# Designing an antibody against PaaD

How can a binder grip a surface where opposite charges lie side by side? This site on phenylacetic acid degradation protein PaaD, from the TACK group of archaea, mixes arginines, lysines and glutamates with nonpolar side chains across several strands and loops. A charge that suits one neighbor may repel the next, and covering any charged group costs it water.

Target sequence, possibly a single domain: MSGDGELKRLFDKFSQDPYCRLLGIRLLELKRGYSKVALRVTEDMLNFHGVAHGGLILSVADAAFAAASNSHNRVAIALNININYRRPVRAGEELVAEAFEESLGRTTALYRVVVRDSAGNVVAICEGLAYRRDEPVVS

Starting antibody Fv: VH: QVQLQQSDAELVKPGASVKISCKASGYTFIDDSMHWAKQKPEQGLEWIGYITAFNLDAKYNEKFKGKATLTADKSSSTAYMQLNSLTSEDSAVYFCKRLSLQHWGQGTTLTVSS VL: DIQMTQSPASLSVSVGETVTITCRASENVGILVAWYQQKQGKSPQLLVYAISRLADGVPSRFSGSGSGTQYSLKINSLQSEDFGSYYCQHHDYSDETFGGGTRLEIK

Structure prediction before any mutation:
Amino acid sequence: MSGDGELKRLFDKFSQDPYCRLLGIRLLELKRGYSKVALRVTEDMLNFHGVAHGGLILSVADAAFAAASNSHNRVAIALNININYRRPVRAGEELVAEAFEESLGRTTALYRVVVRDSAGNVVAICEGLAYRRDEPVVS
Amino acid sequence: QVQLQQSDAELVKPGASVKISCKASGYTFIDDSMHWAKQKPEQGLEWIGYITAFNLDAKYNEKFKGKATLTADKSSSTAYMQLNSLTSEDSAVYFCKRLSLQHWGQGTTLTVSS
Amino acid sequence: DIQMTQSPASLSVSVGETVTITCRASENVGILVAWYQQKQGKSPQLLVYAISRLADGVPSRFSGSGSGTQYSLKINSLQSEDFGSYYCQHHDYSDETFGGGTRLEIK
């Protein structure tokens, strides 16, 4: 299979992720070791302070991490994700997360994720550690 | 206090090449992409492309493939755009900008004159 | 590729008037639409993002609206500092497309 065809099938599979569909998280771009996702923040996603829930922001970051870590067509499972919140986000804004591969080992891989608001300001920074299996994500 | 400082105006002859710089400060350079845009006098803005500082991967507007080459130096937090085979149609102000919508460089005026 | 068709190309108006500038996308572009003001010799300045959200420090006389393929910037009760050029932009954090611009001049 060509690399372009494989990435397209991976893109299509990640776009069907049930949790991402539940929240409205959309995959915008996928490359080997890189992903970009977006989500529109709704009123239902706010905490009691009236800003986007920290769990929602983490969910957007996790989606980017999952797509990037699985982009080599080896099943990758999250072992750890940590998040540092930098800026609040209001309803109606678009969150965009980008995952960048920091290191790729045989059994583990490390990713940095940057989450931004609709104006491109940094909302959160994450590190994610993935465990890599030998089985493919797509045939 | 994000700053994008572009190199000085250039006056060059047709057929030459030029390299415009954009030095970034006030944010983590490798976490972002640097975009470039062209503006001819009395005309609108055209997007040229971007470079992702983390992995140095570049993407181009099809119109500018072969004309522009985007690079970056992580250690100096500087992005570069090289323009080749210059003609009078390349005379314009060129801006760098962050992925963040509010941060633009001051612009670099390129004049291609015989 | 997405095209952003902006109109009018220029407009001559008086202080205190209300102005609407429009931008039509070649297809549905979602909410990642922004508007910029550019003074002569300066860089563009962000006014509106996500269709209708004002950037920090932008006066409330500016407002954005739109959906689907049609987007507008409205300036109520124009002030003398509002004259200059205005651009719409579609931005998906990757590809960017700018409208052709609108020059707003004092009548």

H: and L: mark the binder's heavy and light chains, each numbered sequentially, and unprefixed residues belong to the target. Every structure and outcome here is predicted, and none is measured. Each variant is compared with the parent sequence, the best design so far.

## H:T52S and H:S100I

What happens with H:T52S in CDR-H2 and H:S100I in CDR-H3? The variant comes out behind in the prediction, and the parent sequence stays.

H:Thr52 only grazes Phe100 in the parent, while H:Ser100 hydrogen-bonds to the Ala119 backbone and rests against Gly120. Branched, nonpolar isoleucine may suit that loop poorly, but the variant has no reliable placement, and either mutation could be responsible.

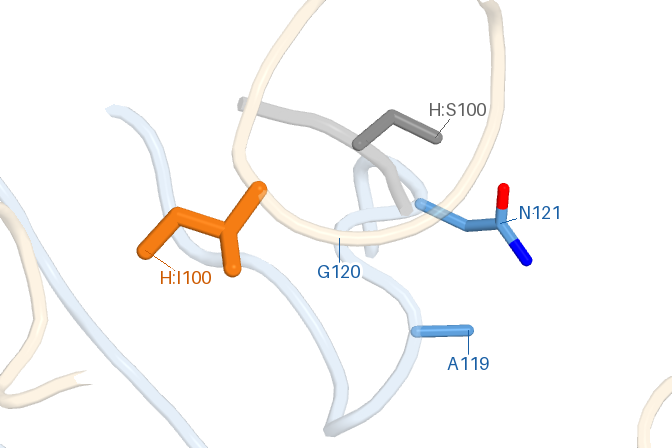
H:S100I near Ala119, Gly120 and Asn121, overlaid on the parent's pose, with the old side chain gray, the new one orange and target residues blue. The close-ups each come from a single predicted structure, whose polar contacts are dashed; the text follows the consensus of the predictions, so the two can differ.

## H:D31E, H:D32N, H:S100D and L:R53A

How does the antibody fare with H:D31E and H:D32N in CDR-H1, H:S100D in CDR-H3 and L:R53A in CDR-L2? It is far superior by the score, and all four mutations enter the parent sequence.

The longer H:Glu31 keeps the salt bridge to Arg112 and packs against Phe100 in place of Val114. H:Asn32 gives up a salt bridge to Arg116 and merely brushes it. H:Asp100 still meets Gly120 but loses the bond to Ala119. L:Ala53 escapes the like charge of Arg90, at the cost of contacts with Ala91, Gly92 and Glu93.

Nearby, H:Thr52 and H:Phe54 gain Tyr34, and H:Gln102 replaces H:Leu101 in bonding to the Ala119 backbone, while the light chain sheds contacts with Glu94 and Ser118. No single mutation can claim the gain.

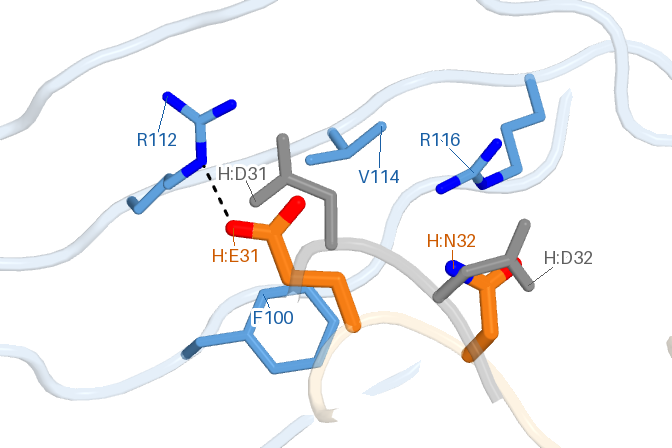
H:D31E and H:D32N beside Phe100, Arg112, Val114 and Arg116.

## H:E31L

What does H:E31L do in CDR-H1? It is expected to reduce affinity sharply and is dropped.

Leucine could in principle pack against Phe100, but it cannot pair with Arg112 as glutamate does. The model finds no dependable binding mode, which suggests that nonpolar contact alone is insufficient here.

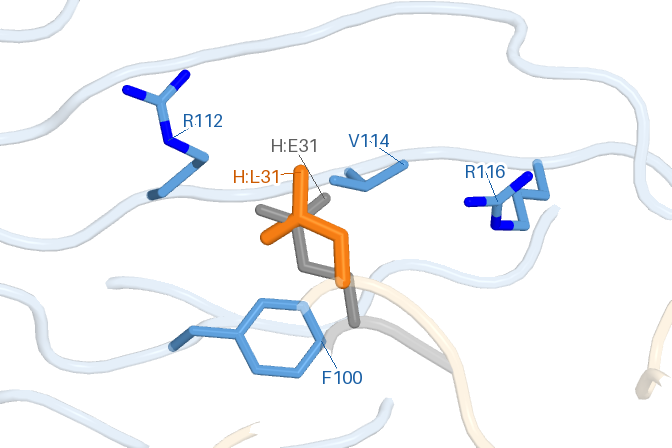
H:E31L with Phe100, Arg112, Val114 and Arg116.

## H:E31L and H:N32D

And if H:E31L comes with H:N32D next door? This variant is much less likely to bind, by the model, so the parent stands.

The loop keeps its net charge, but the carboxylate moves from the position facing Arg112 to the one facing Arg116. With the complex now uncertain, the acid apparently cannot simply be relocated.

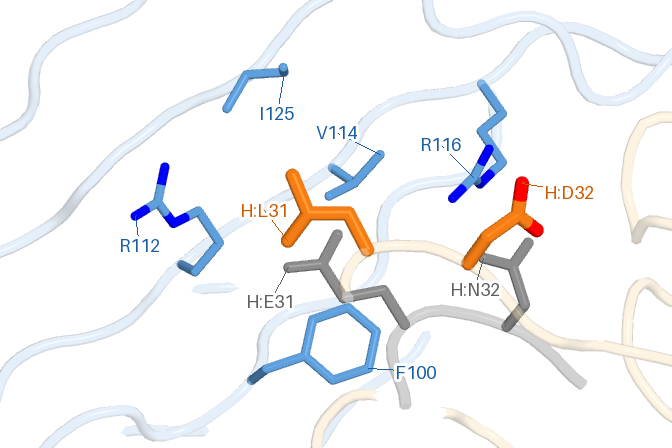
H:E31L and H:N32D near Phe100, Arg112 and Arg116.

## L:H91R

What follows from L:H91R in CDR-L3? The prediction puts it far behind, and histidine stays.

L:His91 makes only glancing contact with Ser118, which does little to explain the loss of a credible pose. A long, charged arginine might disturb the packing of the antibody's own loops.

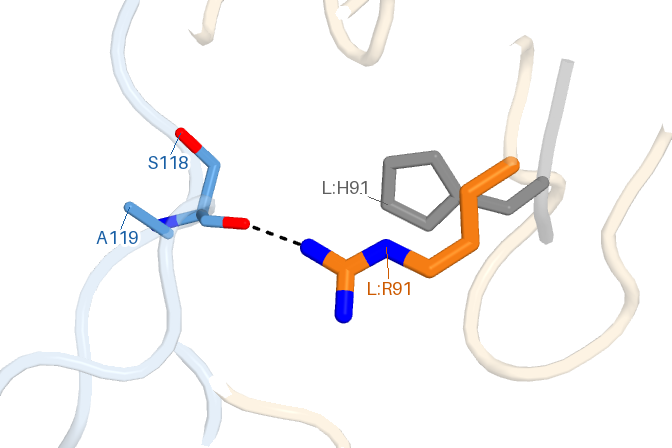
L:H91R near Ser118 and Ala119.

## H:E31S and L:I31E

How do H:E31S in CDR-H1 and L:I31E in CDR-L1 work together? They are far inferior by the score, and neither is kept.

Serine is short and neutral, so it cannot reproduce the salt bridge to Arg112. L:Ile31 lies against Arg40, where glutamate looks complementary, though Glu94 is also near. No trustworthy pose emerges, and the two effects cannot be separated.

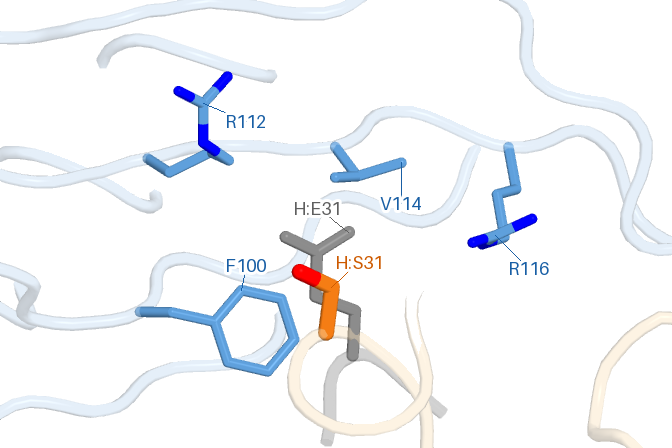
H:E31S among Phe100, Arg112, Val114 and Arg116.

## H:T52L and L:L32Y

What about H:T52L in CDR-H2 with L:L32Y in CDR-L1? A large drop in affinity is expected, leaving the parent in place.

H:Thr52 sits against Tyr34, and L:Leu32 against Glu94. Both replacements are larger, so crowding is plausible, although the model cannot place the variant well enough to show it.

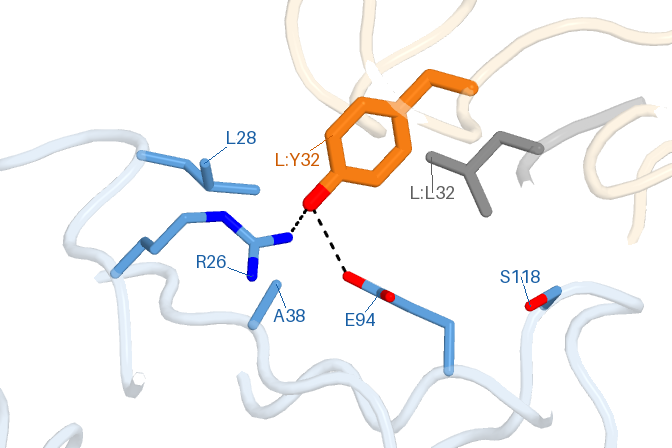
L:L32Y near Arg26, Leu28, Ala38, Glu94 and Ser118.

## H:N32D

What does H:N32D do by itself in CDR-H1? By the model, binding becomes much less likely, and asparagine is retained.

Aspartate here forms a salt bridge with Arg116 in the starting design, yet restoring it leaves the complex unresolved. The light touch of H:Asn32 on Arg116 does not explain this. Perhaps an extra acid is costly once H:Glu31 and H:Asp100 are present.

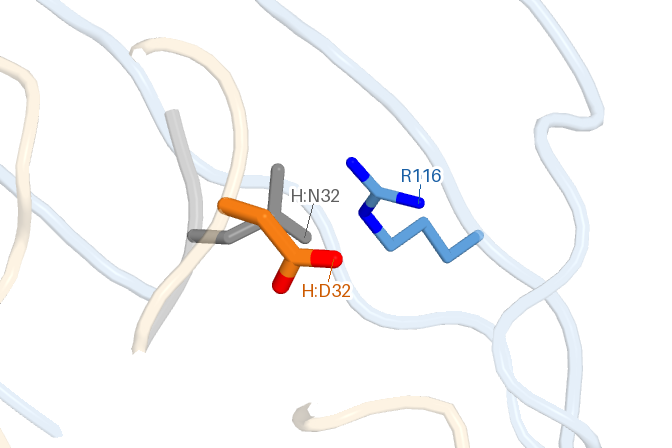
H:N32D beside Arg116.

## H:E31W

How is H:E31W received in CDR-H1? It comes out far behind in the prediction and is discarded.

Tryptophan could stack on Phe100 or against Arg112, but no convincing arrangement appears. Leucine, serine and tryptophan differ widely in size and all lack a negative charge, which points to the salt bridge as the common loss.

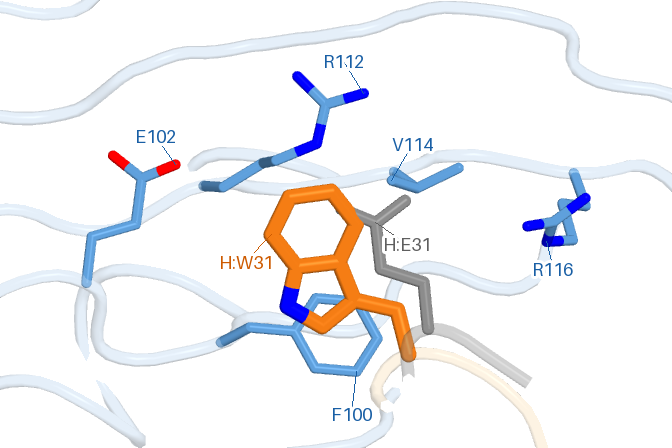
H:E31W overlaid on the parent's pose, near Phe100, Glu102, Arg112 and Arg116.

## H:D57H, L:L32F, L:Y49I and L:Y93H

What comes of combining H:D57H, L:L32F, L:Y49I and L:Y93H? The score rates the variant far inferior, so none carries forward.

In the parent, H:Asp57 of CDR-H2 pairs with Lys31, and L:Leu32 meets Glu94. Framework residue L:Tyr49 hydrogen-bonds to Asp117 and touches Ala119. L:Tyr93 of CDR-L3 covers Leu28, Ala38 and Val96 while bonding to Glu94. The mutations remove an acid and two tyrosines and enlarge the leucine. Without a reliable structure, the cause stays open.

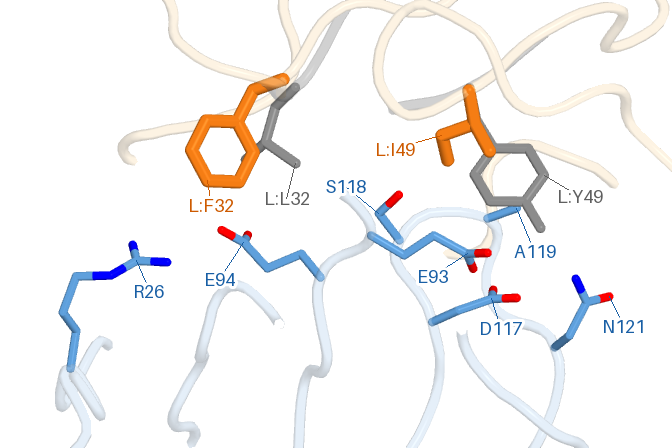
L:Y49I and L:L32F overlaid on the parent's pose, near Glu94, Asp117, Ser118 and Ala119.

## H:Y50V and L:A53R

What is the effect of H:Y50V in CDR-H2 with L:A53R in CDR-L2? The pair is expected to enhance affinity, and this variant becomes the parent sequence.

Where alanine makes no lasting contact, the restored L:Arg53 forms a salt bridge with Glu93, bonds to the Ala91 backbone and lies against Arg90 despite their like charges. H:Tyr50 only skims Glu29, and valine withdraws from the target. H:Lys59 now pairs with Glu29, possibly using the vacated room, while L:Tyr49 loses its bond to Asp117. The new salt bridges may explain the gain, but the credit cannot be divided.

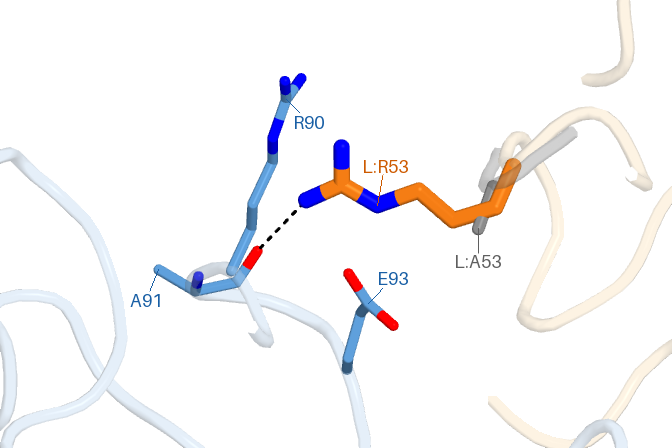
L:A53R with Arg90, Ala91 and Glu93.

## H:K59R, H:R98K, L:Y49H and L:R53F

Where do H:K59R, H:R98K, L:Y49H and L:R53F take the design? It falls far behind in the prediction, and the parent is unchanged.

The heavy-chain swaps preserve charge but alter shape, opposite Glu29 in CDR-H2 and near Arg116 in CDR-H3. Histidine offers Ala119 a smaller ring, and phenylalanine cannot make the polar bonds of L:Arg53 to Glu93 and Ala91. The placement is too doubtful to single out a cause.

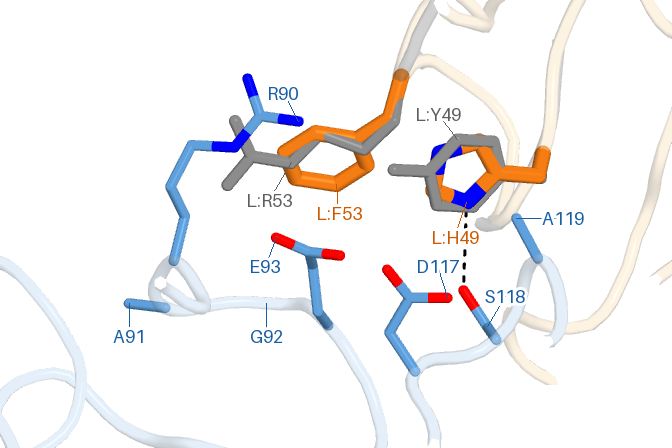
L:R53F and L:Y49H near Arg90, Ala91, Glu93, Asp117 and Ala119.

## H:N32K and L:Y93Q

What happens with H:N32K in CDR-H1 and L:Y93Q in CDR-L3? This variant is far less likely to bind, by the model, and is set aside.

Lysine brings positive charge toward Arg116. Glutamine can hydrogen-bond but lacks the ring that covers Leu28, Ala38 and Val96. Either could account for the absence of a settled pose.

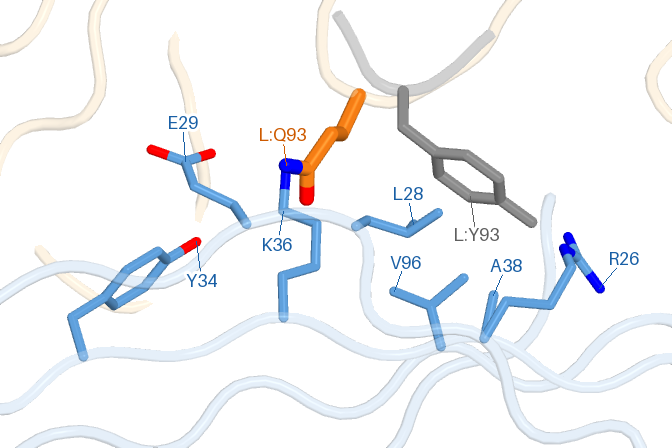
L:Y93Q overlaid on the parent's pose, near Leu28, Lys36, Ala38 and Val96.

## H:D100S

What does H:D100S do in CDR-H3? It is superior by the score and joins the parent sequence.

H:Asp100 rests against Gly120 with no charged partner. Serine makes no steady target contact, and H:Gln102 loses its bond to Asn121, so the contacts do not explain the gain. Removing an unpaired charge may lower the cost of shedding water.

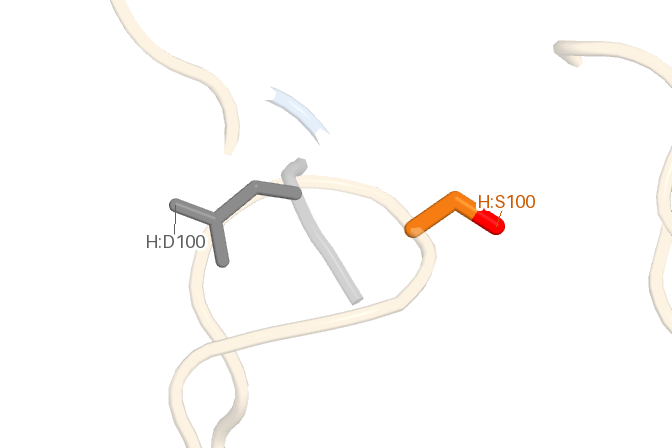
H:D100S with the two designs superposed and no target residue close enough to draw.

## The resulting design

The H:D100S variant is the best overall, far ahead of the start in the prediction and with a confidently modelled interface. After the reversions, it differs from the start only by H:D31E, H:D32N and H:Y50V.

Final sequence: VH: QVQLQQSDAELVKPGASVKISCKASGYTFIENSMHWAKQKPEQGLEWIGVITAFNLDAKYNEKFKGKATLTADKSSSTAYMQLNSLTSEDSAVYFCKRLSLQHWGQGTTLTVSS VL: DIQMTQSPASLSVSVGETVTITCRASENVGILVAWYQQKQGKSPQLLVYAISRLADGVPSRFSGSGSGTQYSLKINSLQSEDFGSYYCQHHDYSDETFGGGTRLEIK

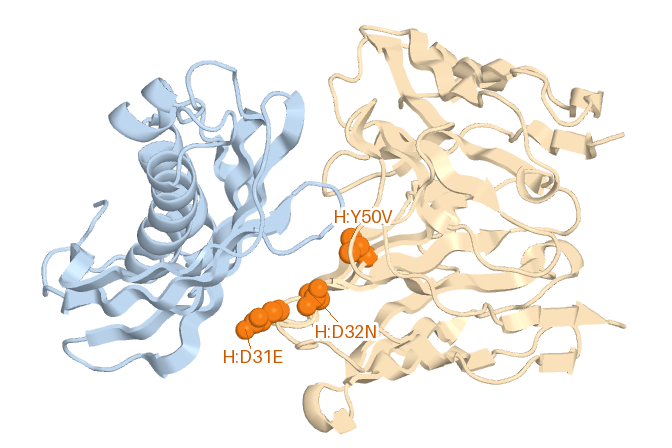
The whole final complex, with the target pale blue, the binder pale orange and side chains that differ from the start as orange spheres.

## What this target wants

The predictions most clearly favor an acid at H:31, where glutamate pairs with Arg112 and packs against Phe100. Beside it they favor neutral H:Asn32, which hydrogen-bonds to Arg116 in the final model. Basic H:Lys59 and L:Arg53 meet Glu29 and Glu93, and L:Asp56 meets Arg87, though none is tested alone.

Aromatic rings supply much of the modelled packing: H:Phe54 against Tyr34, Phe100 and Glu101, and L:Tyr93 over Leu28, Ala38 and Val96, with a hydrogen bond to Glu94. H:Leu99, H:Leu101, H:Gln102 and L:Tyr49 hold the loop around Ala119 and Gly120, beside which small, neutral H:Ser100 is preferred.

The predictions argue against removing the acid at H:31, adding one at H:32 or H:100, and placing arginine at L:91. More tentatively, because those mutations come in groups, they discourage aromatic bulk at L:32 and replacing L:Tyr93.